# Step by step across a YdhG-like domain: a nanobody redesign

The target is a bacterial YdhG-like domain-containing protein, residues numbered along the chain shown: MTGTKTRSPPAAARARAGTTAAREAPKKAARPVTARAGSEDAAVRIDRLIAGLADWRGATLAGIRRVIREVEPGVIEEWKWMGTPVWSHGGMVALANAHKDKVKLTFFHGARLRDPHGLFNAGLGGNRWRAIDFRQGDAVDTQALRALLREAIDYNATHAVPGSRGSRR

The starting binder is a nanobody, numbered sequentially rather than by an antibody scheme: QVQLQESGGGLVQAGGSLRLSCAASGSIDRINIMGWYRQAPGKQREFVAISFDETIRYAGSVKGRFTISRDNAKNTVYLQMNSLEPEDTAVYYCNVLDSTREYWGQGTQVTVSA

This is the structural model for those sequences.
């Protein structure tokens, strides 16, 4: 039943080298960076999203993305739900949306994280998701964000779904 | 475990309207994403509409004609489909994400005759 989820318009999820590690291909190739079948199209779409936000939201989203990739260079970027960047490592970690008056970074398991710097300011009534709403003029506290992302990635590693990759430490 | 029950499909003349419903039940932590996809015969399943938090998105082909909405008290998502065209003929599937686990309905047929 659930195995047929449709990847959005880009059936791209399949074409290039498929969703597995790829190689292919001779396309473009910045080869040394492996590990990301499927995410190549997502990375381009995220680039375009950021570039199309010609105001503070673009800079904010770019900063968030940079911190995520620095914390975990192996993170998989996905483009879901017709316009939503998703970052995954051992499962979904976070998604981002740029709204008219804010950029929202949502953590799929946010309620399970300690959040020692108190970054979560949205979604506080939910059982699992938590979010950070960044508004114009907010500084991105990159040190605190790195810590929270590390918690989220570590959570996935210790709570991996059977059969997926995960750390057991 | 979440169970999904879809309803509201059927046969309608072009220009007409239908309202699809999908009720979610079972062991629900919090249903964070609810949406609709469709699949016409011989085609890939395609995105129609999605609702999560403050985000609502539509496929370009249905924007302006379809409206997604939710009733959180009933854990139910709706798709109001107006100005239906024969190209909207498909099996419509409800899609729900509960935290990180994704669920799909069995689908409801929508047929739009010229």
């Amino acid at each position: 039943m659930t195995g047929t989820k449709t990847r959005s318009p880009p059936a791209a999820a399949r074409a290039r080298a498929g969703t597995t590690a790829a190689r292919e291909a001779p396309k473009k190739a910045a080869r040394p960076v492996t590990a990301r079948a499927g995410s190549e199209d997502a990375a381009v779409r995220i680039d375009r999203l950021i570039a199309g936000l010609a105001d503070w939201r673009g800079a904010t989203l770019a900063g968030i993305r940079r911190v995520i990739r620095e914390v975990e260079p192996g993170v998989i970027e996905e483009w879901k739900w017709m316009g939503t960047p998703v970052w995954s490592h051992g499962g979904m970690v976070a998604l981002a949306n740029a709204h008219k008056d804010k950029v929202k970074l949502t953590f799929f398991h946010g309620a399970r994280l300690r959040d020692p710097h108190g970054l979560f300011n949205a979604g506080l009534g939910g059982n699992r998701w938590r979010a950070i709403d960044f508004r114009q003029g907010d500084a991105v506290d990159t040190q605190a964000l790195r810590a929270l992302l590390r918690e989220a990635i570590d959570y996935n590693a210790t709570h991996a779904v059977p059969g997926s990759r995960g750390s057991r430490r | 475990q979440v169970q999904l029950q879809e309803s509201g499909g059927g046969l309608v003349q072009a220009g007409g309207s239908l309202r699809l419903s999908c009720a979610a039940s079972g062991s629900i932590d919090r249903i964070n994403i609810m949406g609709w996809y469709r699949q016409a015969p011989g085609k890939q399943r395609e995105f129609v509409a999605i609702s999560f938090d403050e985000t609502i998105r539509y496929a370009g082909s249905v924007k302006g004609r379809f409206t997604i909405s939710r009733d959180n008290a009933k854990n139910t998502v709706y798709l109001q489909m107006n100005s239906l065209e024969p190209e909207d003929t498909a099996v419509y599937y409800c899609n729900v994400l509960d935290s990180t686990r994704e669920y799909w309905g069995q689908g409801t047929q929508v047929t739009v005759s010229a």

Nothing here was measured: the structures are computed models, and every effect on binding comes from a computed score of the interface, not from an experiment.

1. The first edit was D29L, in CDR1, the first of the nanobody's three binding loops. Binder with D29L: a predicted hit comparable to the running best. In the starting design, the binder's D29 formed a salt bridge with the target's R128. Leucine cannot do that, and in the new model it rested against the target's N127 instead, with the binder slightly resettled. The new packing may have made up for the lost charge pairing. With no clear gain, D29 stayed in the running best.

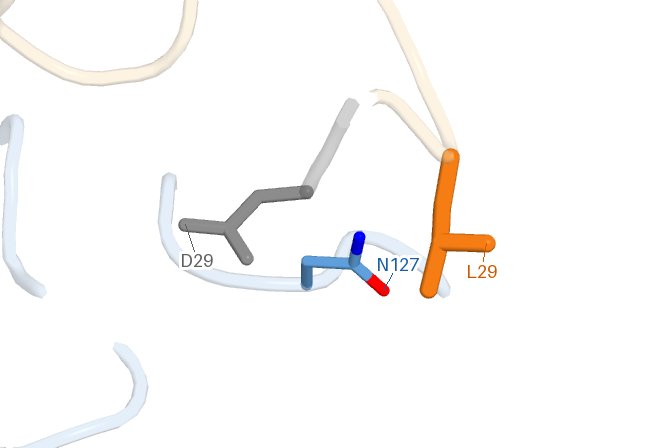
D29L in close-up, with the old side chain in gray, the new one in orange and the target's N127 in blue. Only one of the repeated predictions is pictured each time, with dashes for its possible hydrogen bonds; some don't hold up in repeat predictions, and the text doesn't count them.

2. Next came T55S, in CDR2. From what the model says, T55S likely diminished binding. The binder's T55 had only light contact with the target's N97 and H99, and serine kept only the touch on H99. The pose shifted too: the binder's R57 gained a hydrogen bond to the backbone of M82 but no longer packed against G83, and S99 lost its contact with R128. Serine is threonine without a methyl group, so it probably had less surface to offer. The running best was unchanged.

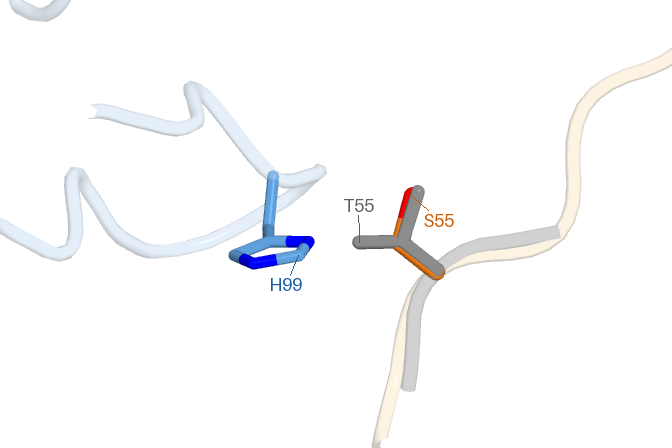
T55S in close-up, beside the target's H99.

3. This step joined two CDR3 edits, T100A and Y103E. Their predicted effect on the binder's hold on the target: looser. T100 had sat against the target's M92 and H109, and alanine kept only H109. Position 103 had no lasting contact with the target before or after. Elsewhere, the binder's L97 reached F108 and its E102 formed a salt bridge with K80, but these gains did not rescue the prediction. The smaller alanine may have cost useful packing, though the two edits were never separated, so neither can be blamed alone. Neither was kept.

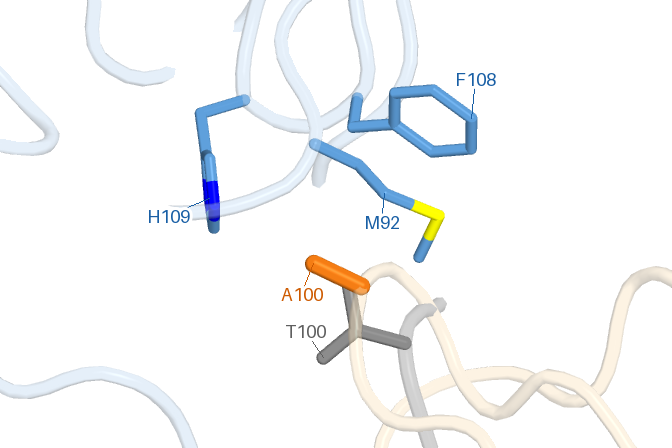
T100A in close-up, with the target's M92, F108 and H109.

4. F52L changed a CDR2 residue. After F52L, the predicted affinity for the target was the same. The phenylalanine had lain against the target's W81, T84 and N97, while leucine kept only the contact with W81. The pose moved, and the binder's D29 picked up a hydrogen bond to N127. Leucine is smaller but still greasy, which probably suits a tryptophan well enough to offset the narrower reach. F52 remained in the running best.

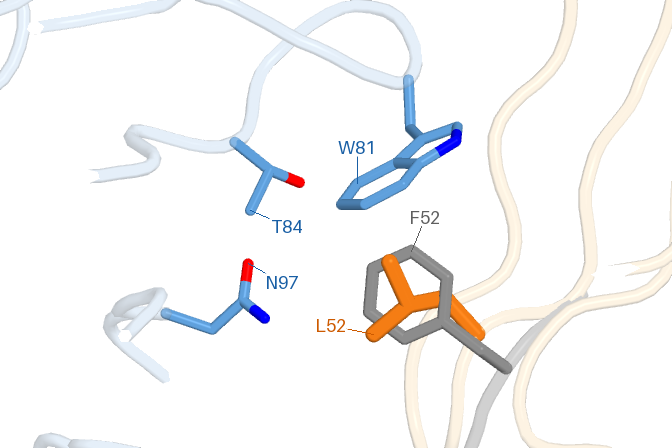
F52L in close-up, with the target's W81, T84 and N97.

5. E102W placed a large aromatic side chain late in CDR3. Modeling suggested that, upon E102W, the binder lost affinity for the target, and by a large margin. The original glutamate made no lasting contact with the target, so no lost interaction explains the drop. The model also could not settle on a trustworthy placement for the variant, which leaves its contacts unreadable. One possibility is that the bulk of tryptophan was hard to accommodate here. E102 stayed.

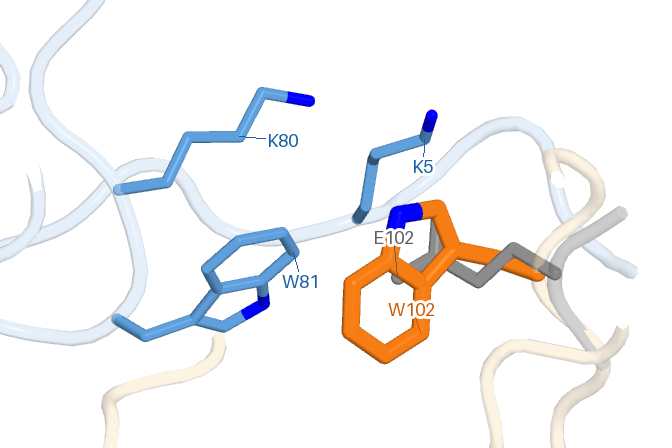
E102W in close-up, laid onto the earlier design's pose, near the target's K5, K80 and W81.

6. S99W made a similar swap elsewhere in CDR3. Model output for S99W: strongly impaired binding to the target. The binder's S99 had touched the target's R128 with its side chain, while its backbone held a hydrogen bond to W129. With tryptophan there, the model again gave no arrangement worth trusting, so the fate of those contacts is unknown. Tryptophan is far larger than serine, and a spot this close to the target may simply lack the room. The serine was retained.

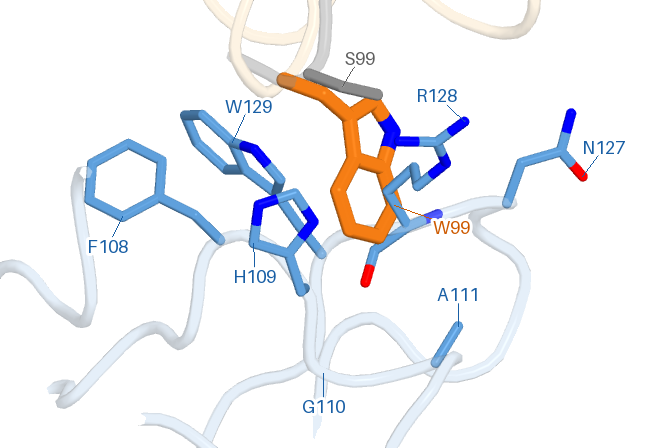
S99W in close-up, laid onto the earlier design's pose, with the target's F108, H109, R128 and W129 among the residues drawn.

7. F52I returned to CDR2 with a branched side chain. Binder with F52I: again a predicted hit comparable to the running best. As with leucine, isoleucine held on to the target's W81 but gave up T84 and N97, and the pose shifted a little. The likeliest reading is the same as before: a medium-sized greasy residue can stand in for phenylalanine against W81. The running best kept F52.

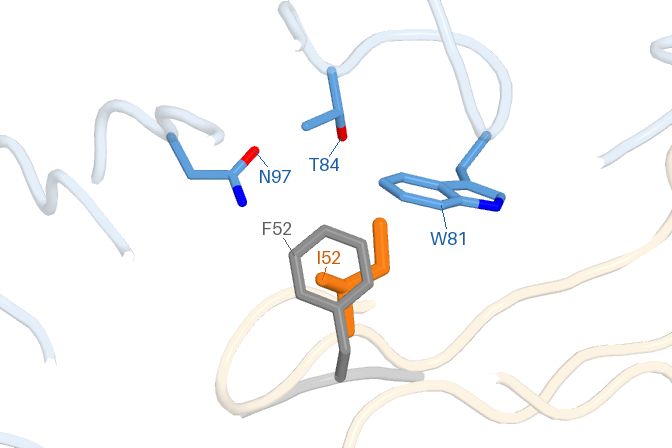
F52I in close-up, with the target's W81, T84 and N97.

8. Two edits came together here, R30S in CDR1 and R101V in CDR3. From what the model says, the pair likely enhanced binding. R30 had only brushed the target's G125, G126 and N127, and serine made no lasting contact at all. Position 101 had none before or after. The contacts therefore do not explain the gain. Both edits remove a positive charge, and this face of the target carries several of its own, including K80, K102, K104 and R128, so reduced repulsion is a reasonable guess. The credit is shared, since neither was tried alone. Both edits were carried forward.

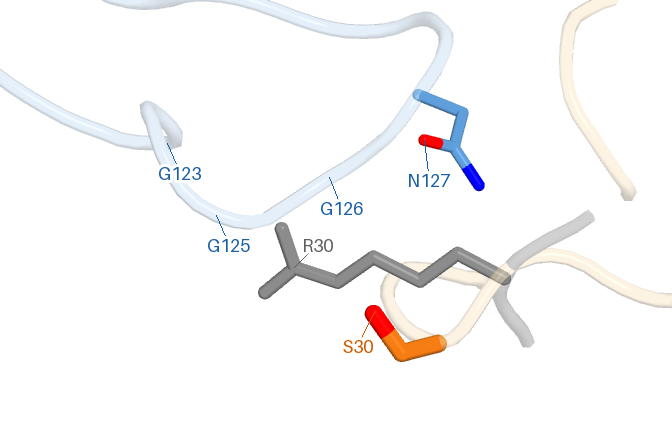
R30S in close-up, with the target's G123, G125, G126 and N127.

9. F52S was tried on this new running best. Its predicted effect on the binder's hold on the target: looser. In this model, F52 rested against the target's N97, and serine kept no lasting contact. The pose also shifted: the binder's D53 lost its salt bridge with K104 and T100 came away from M92, while E102 gained a salt bridge with K80. Leucine and isoleucine had been tolerated at this position, so the trouble with serine is probably that it is both small and polar. F52 stayed.

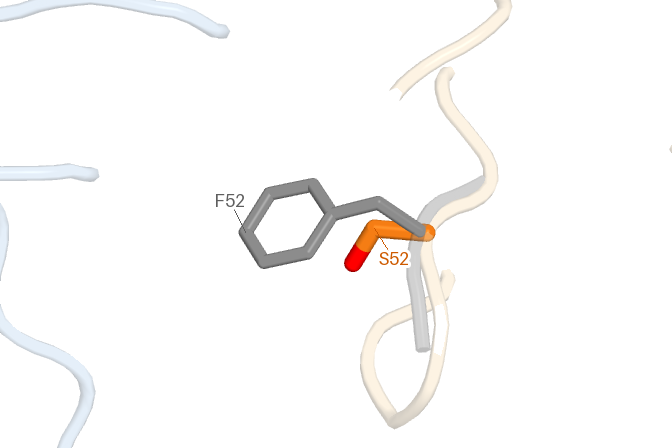
F52S in close-up, where no target residue lies close enough to be drawn.

10. S99G removed the side chain at a position already tested with tryptophan. After S99G, the predicted affinity for the target was higher. The side chain's contact with R128 went, but the backbone hydrogen bond to the target's W129 remained, and two binder aspartates, D29 and D98, now lay against R128. Glycine takes up the least space of any residue, which may have let the acidic neighbors approach that positive charge. S99G joined the running best.

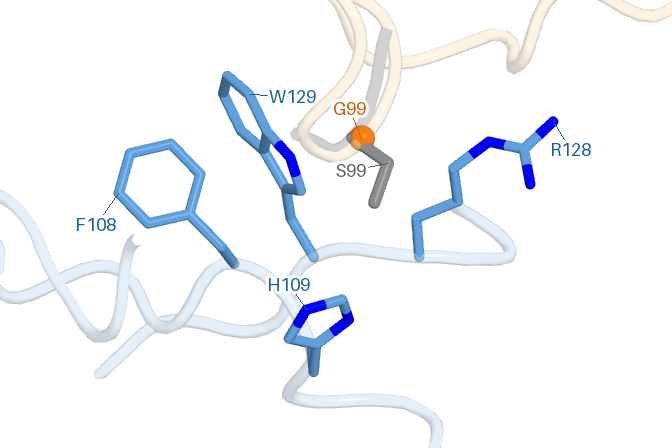
S99G in close-up, with the target's F108, H109, R128 and W129.

11. D29S went back to CDR1. Modeling suggested that, upon D29S, the binder lost affinity for the target, and heavily. In the running best, D29 sat against the target's G126, N127 and R128, and its side chain formed hydrogen bonds to both the backbone and the side chain of N127. Serine only grazed N127. The shift also pulled the binder's I31 away from G123, G126 and W129, though N32 gained contact with W129. Serine is shorter and uncharged, and it offers neither aspartate's polar reach nor the greasy surface that leucine had brought in step 1. D29 was kept.

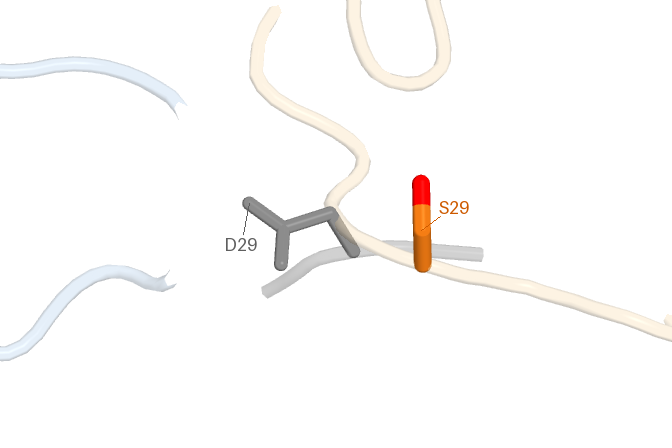
D29S in close-up on the step 10 design, with no target residue close enough to be drawn.

12. I33E put a negative charge into CDR1. Model output for I33E: severely impaired binding to the target. I33 had packed against two target tryptophans, W81 and W129, and glutamate kept only W81. New salt bridges appeared, from the binder's D29 to R128 and from E54 to K104, and N32 reached W129, but D29 lost its contact with G126 and its side-chain hydrogen bonds to N127. A charged group is likely a poor fit between greasy aromatic rings. I33 stayed.

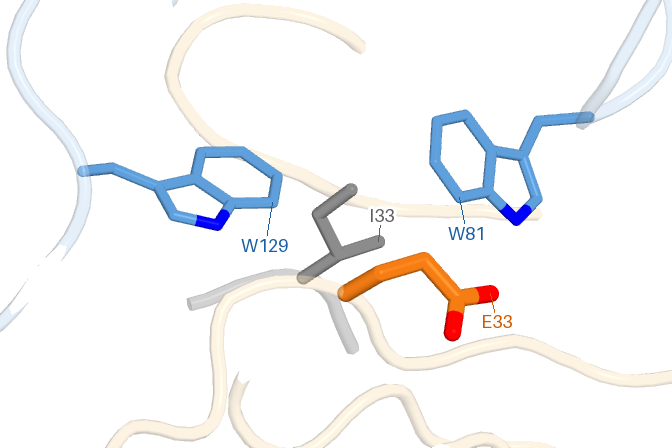
I33E in close-up, with the target's W81 and W129.

13. I31L was a conservative swap in CDR1. Binder with I31L: a predicted hit comparable to the running best. The isoleucine had touched the target's G123, G126 and W129, and leucine kept the two glycines but not the tryptophan. The binder's F52 partly filled in, gaining L95 and W129 while losing N97. The two side chains are alike in size and greasiness, which fits the flat result. I31 remained.

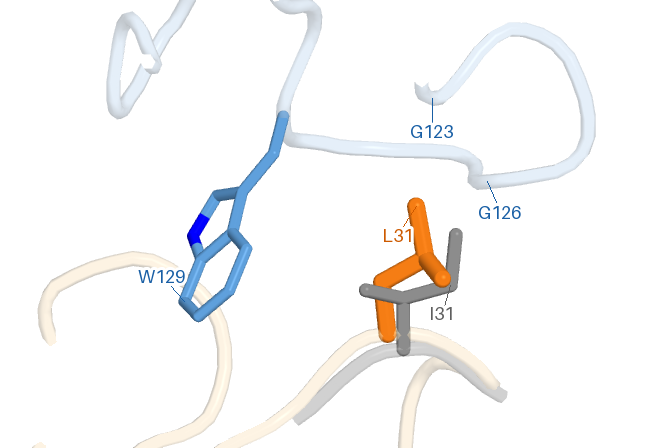
I31L in close-up, with the target's G123, G126 and W129.

14. S30N revisited the CDR1 position changed in step 8. From what the model says, S30N likely diminished binding. Serine had brushed the target's G125 and G126, and asparagine lightly touched G126, N127, R128 and W129. Around it, the binder's D29 gained a salt bridge with R128 and a backbone hydrogen bond to N127, but lost its packing on G126 and its side-chain hydrogen bonds to N127. N32 also gained W129. With gains and losses so mixed, the contacts do not settle the matter, though asparagine's extra size may have disturbed its neighbor. S30 was kept.

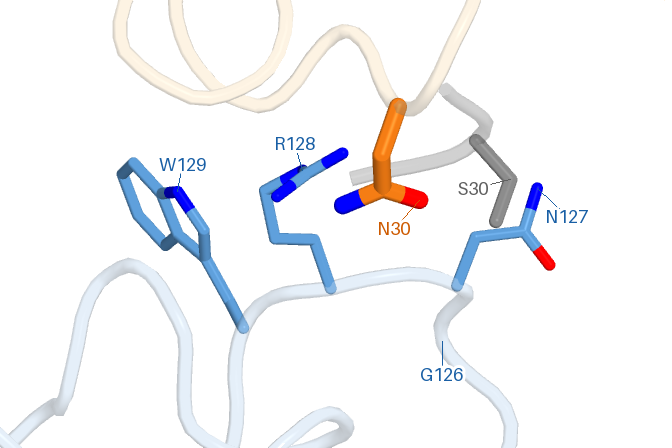
S30N in close-up, with the target's G126, N127, R128 and W129.

15. N95Y altered the start of CDR3. Its predicted effect on the binder's hold on the target: tighter. The asparagine had made no lasting contact. Tyrosine both packed against the target's W81 and formed a hydrogen bond with it, as the pose shifted slightly. An aromatic ring with a polar hydroxyl is a natural partner for tryptophan, which probably accounts for at least part of the gain. N95Y was carried forward.

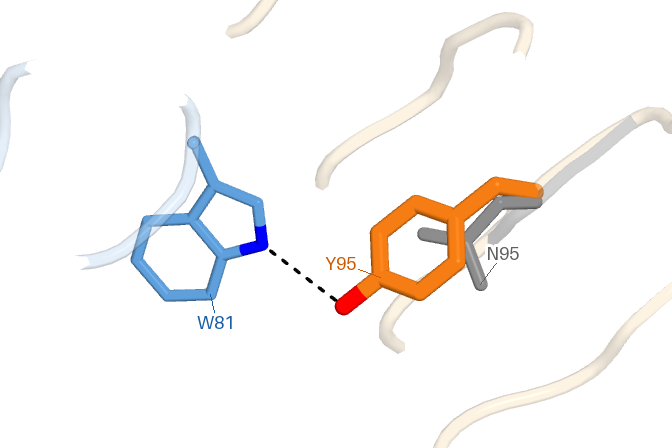
N95Y in close-up, beside the target's W81.

16. D29S was tried once more, now with Y95 in place. After D29S, the predicted affinity for the target was lower. This time serine kept hydrogen bonds to the target's N127 and R128, but the packing of D29 on G126, N127 and R128 was gone. Nearby, the binder's S27 lost its backbone hydrogen bond to R128, I31 left G126 and D98 left R128. The shorter, neutral side chain again seems a weaker anchor beside a positive charge. D29 stayed.

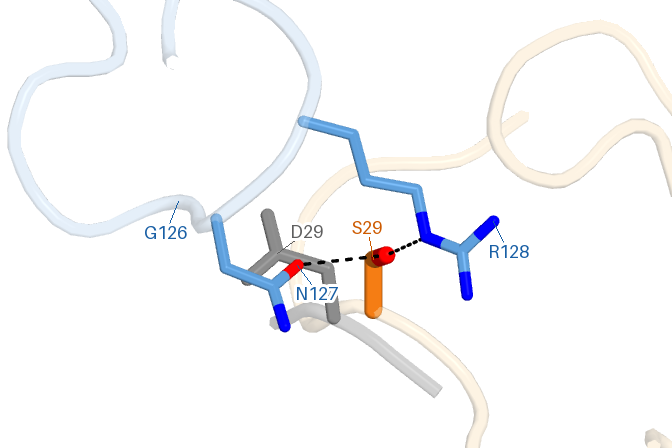
D29S in close-up on the step 15 design, with the target's G126, N127 and R128.

The overall best was the design from step 15, which carries R30S, R101V, S99G and N95Y and was predicted to bind far better than the start: QVQLQESGGGLVQAGGSLRLSCAASGSIDSINIMGWYRQAPGKQREFVAISFDETIRYAGSVKGRFTISRDNAKNTVYLQMNSLEPEDTAVYYCYVLDGTVEYWGQGTQVTVSA

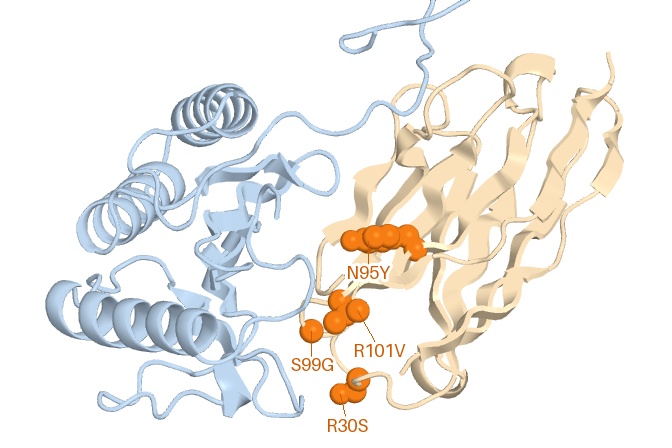
The whole final complex, with the target in pale blue, the binder in pale orange and the changed side chains as orange spheres.

What does this target want from a binder? The predictions favor greasy and aromatic side chains around its W81 and W129. Position 33 should stay greasy and uncharged, position 31 accepts isoleucine or leucine, and position 52 tolerates phenylalanine, leucine or isoleucine but not serine. Tyrosine at 95 adds a second kind of grip on W81.

Near N127 and R128, the predictions favor aspartate at 29. Leucine matched it in the starting design, but serine fell short both times in later ones. Position 30 did better with serine than with asparagine. Serine's advantage over arginine is less certain, because R30S arrived together with R101V.

Position 99 favors very little side chain: glycine beat serine, and tryptophan did badly. Tryptophan at 102 is also best avoided, and threonine looks preferable to serine at 55. Keeping T100 and Y103 together is the cautious choice, since their edits were tested only as a pair.

Finally, the modelled contacts suggest keeping acids at 53 and 54 to face K104 and K102, and R57 for its hydrogen bonds to W81, G83, T84 and N97, although none of these three was itself varied.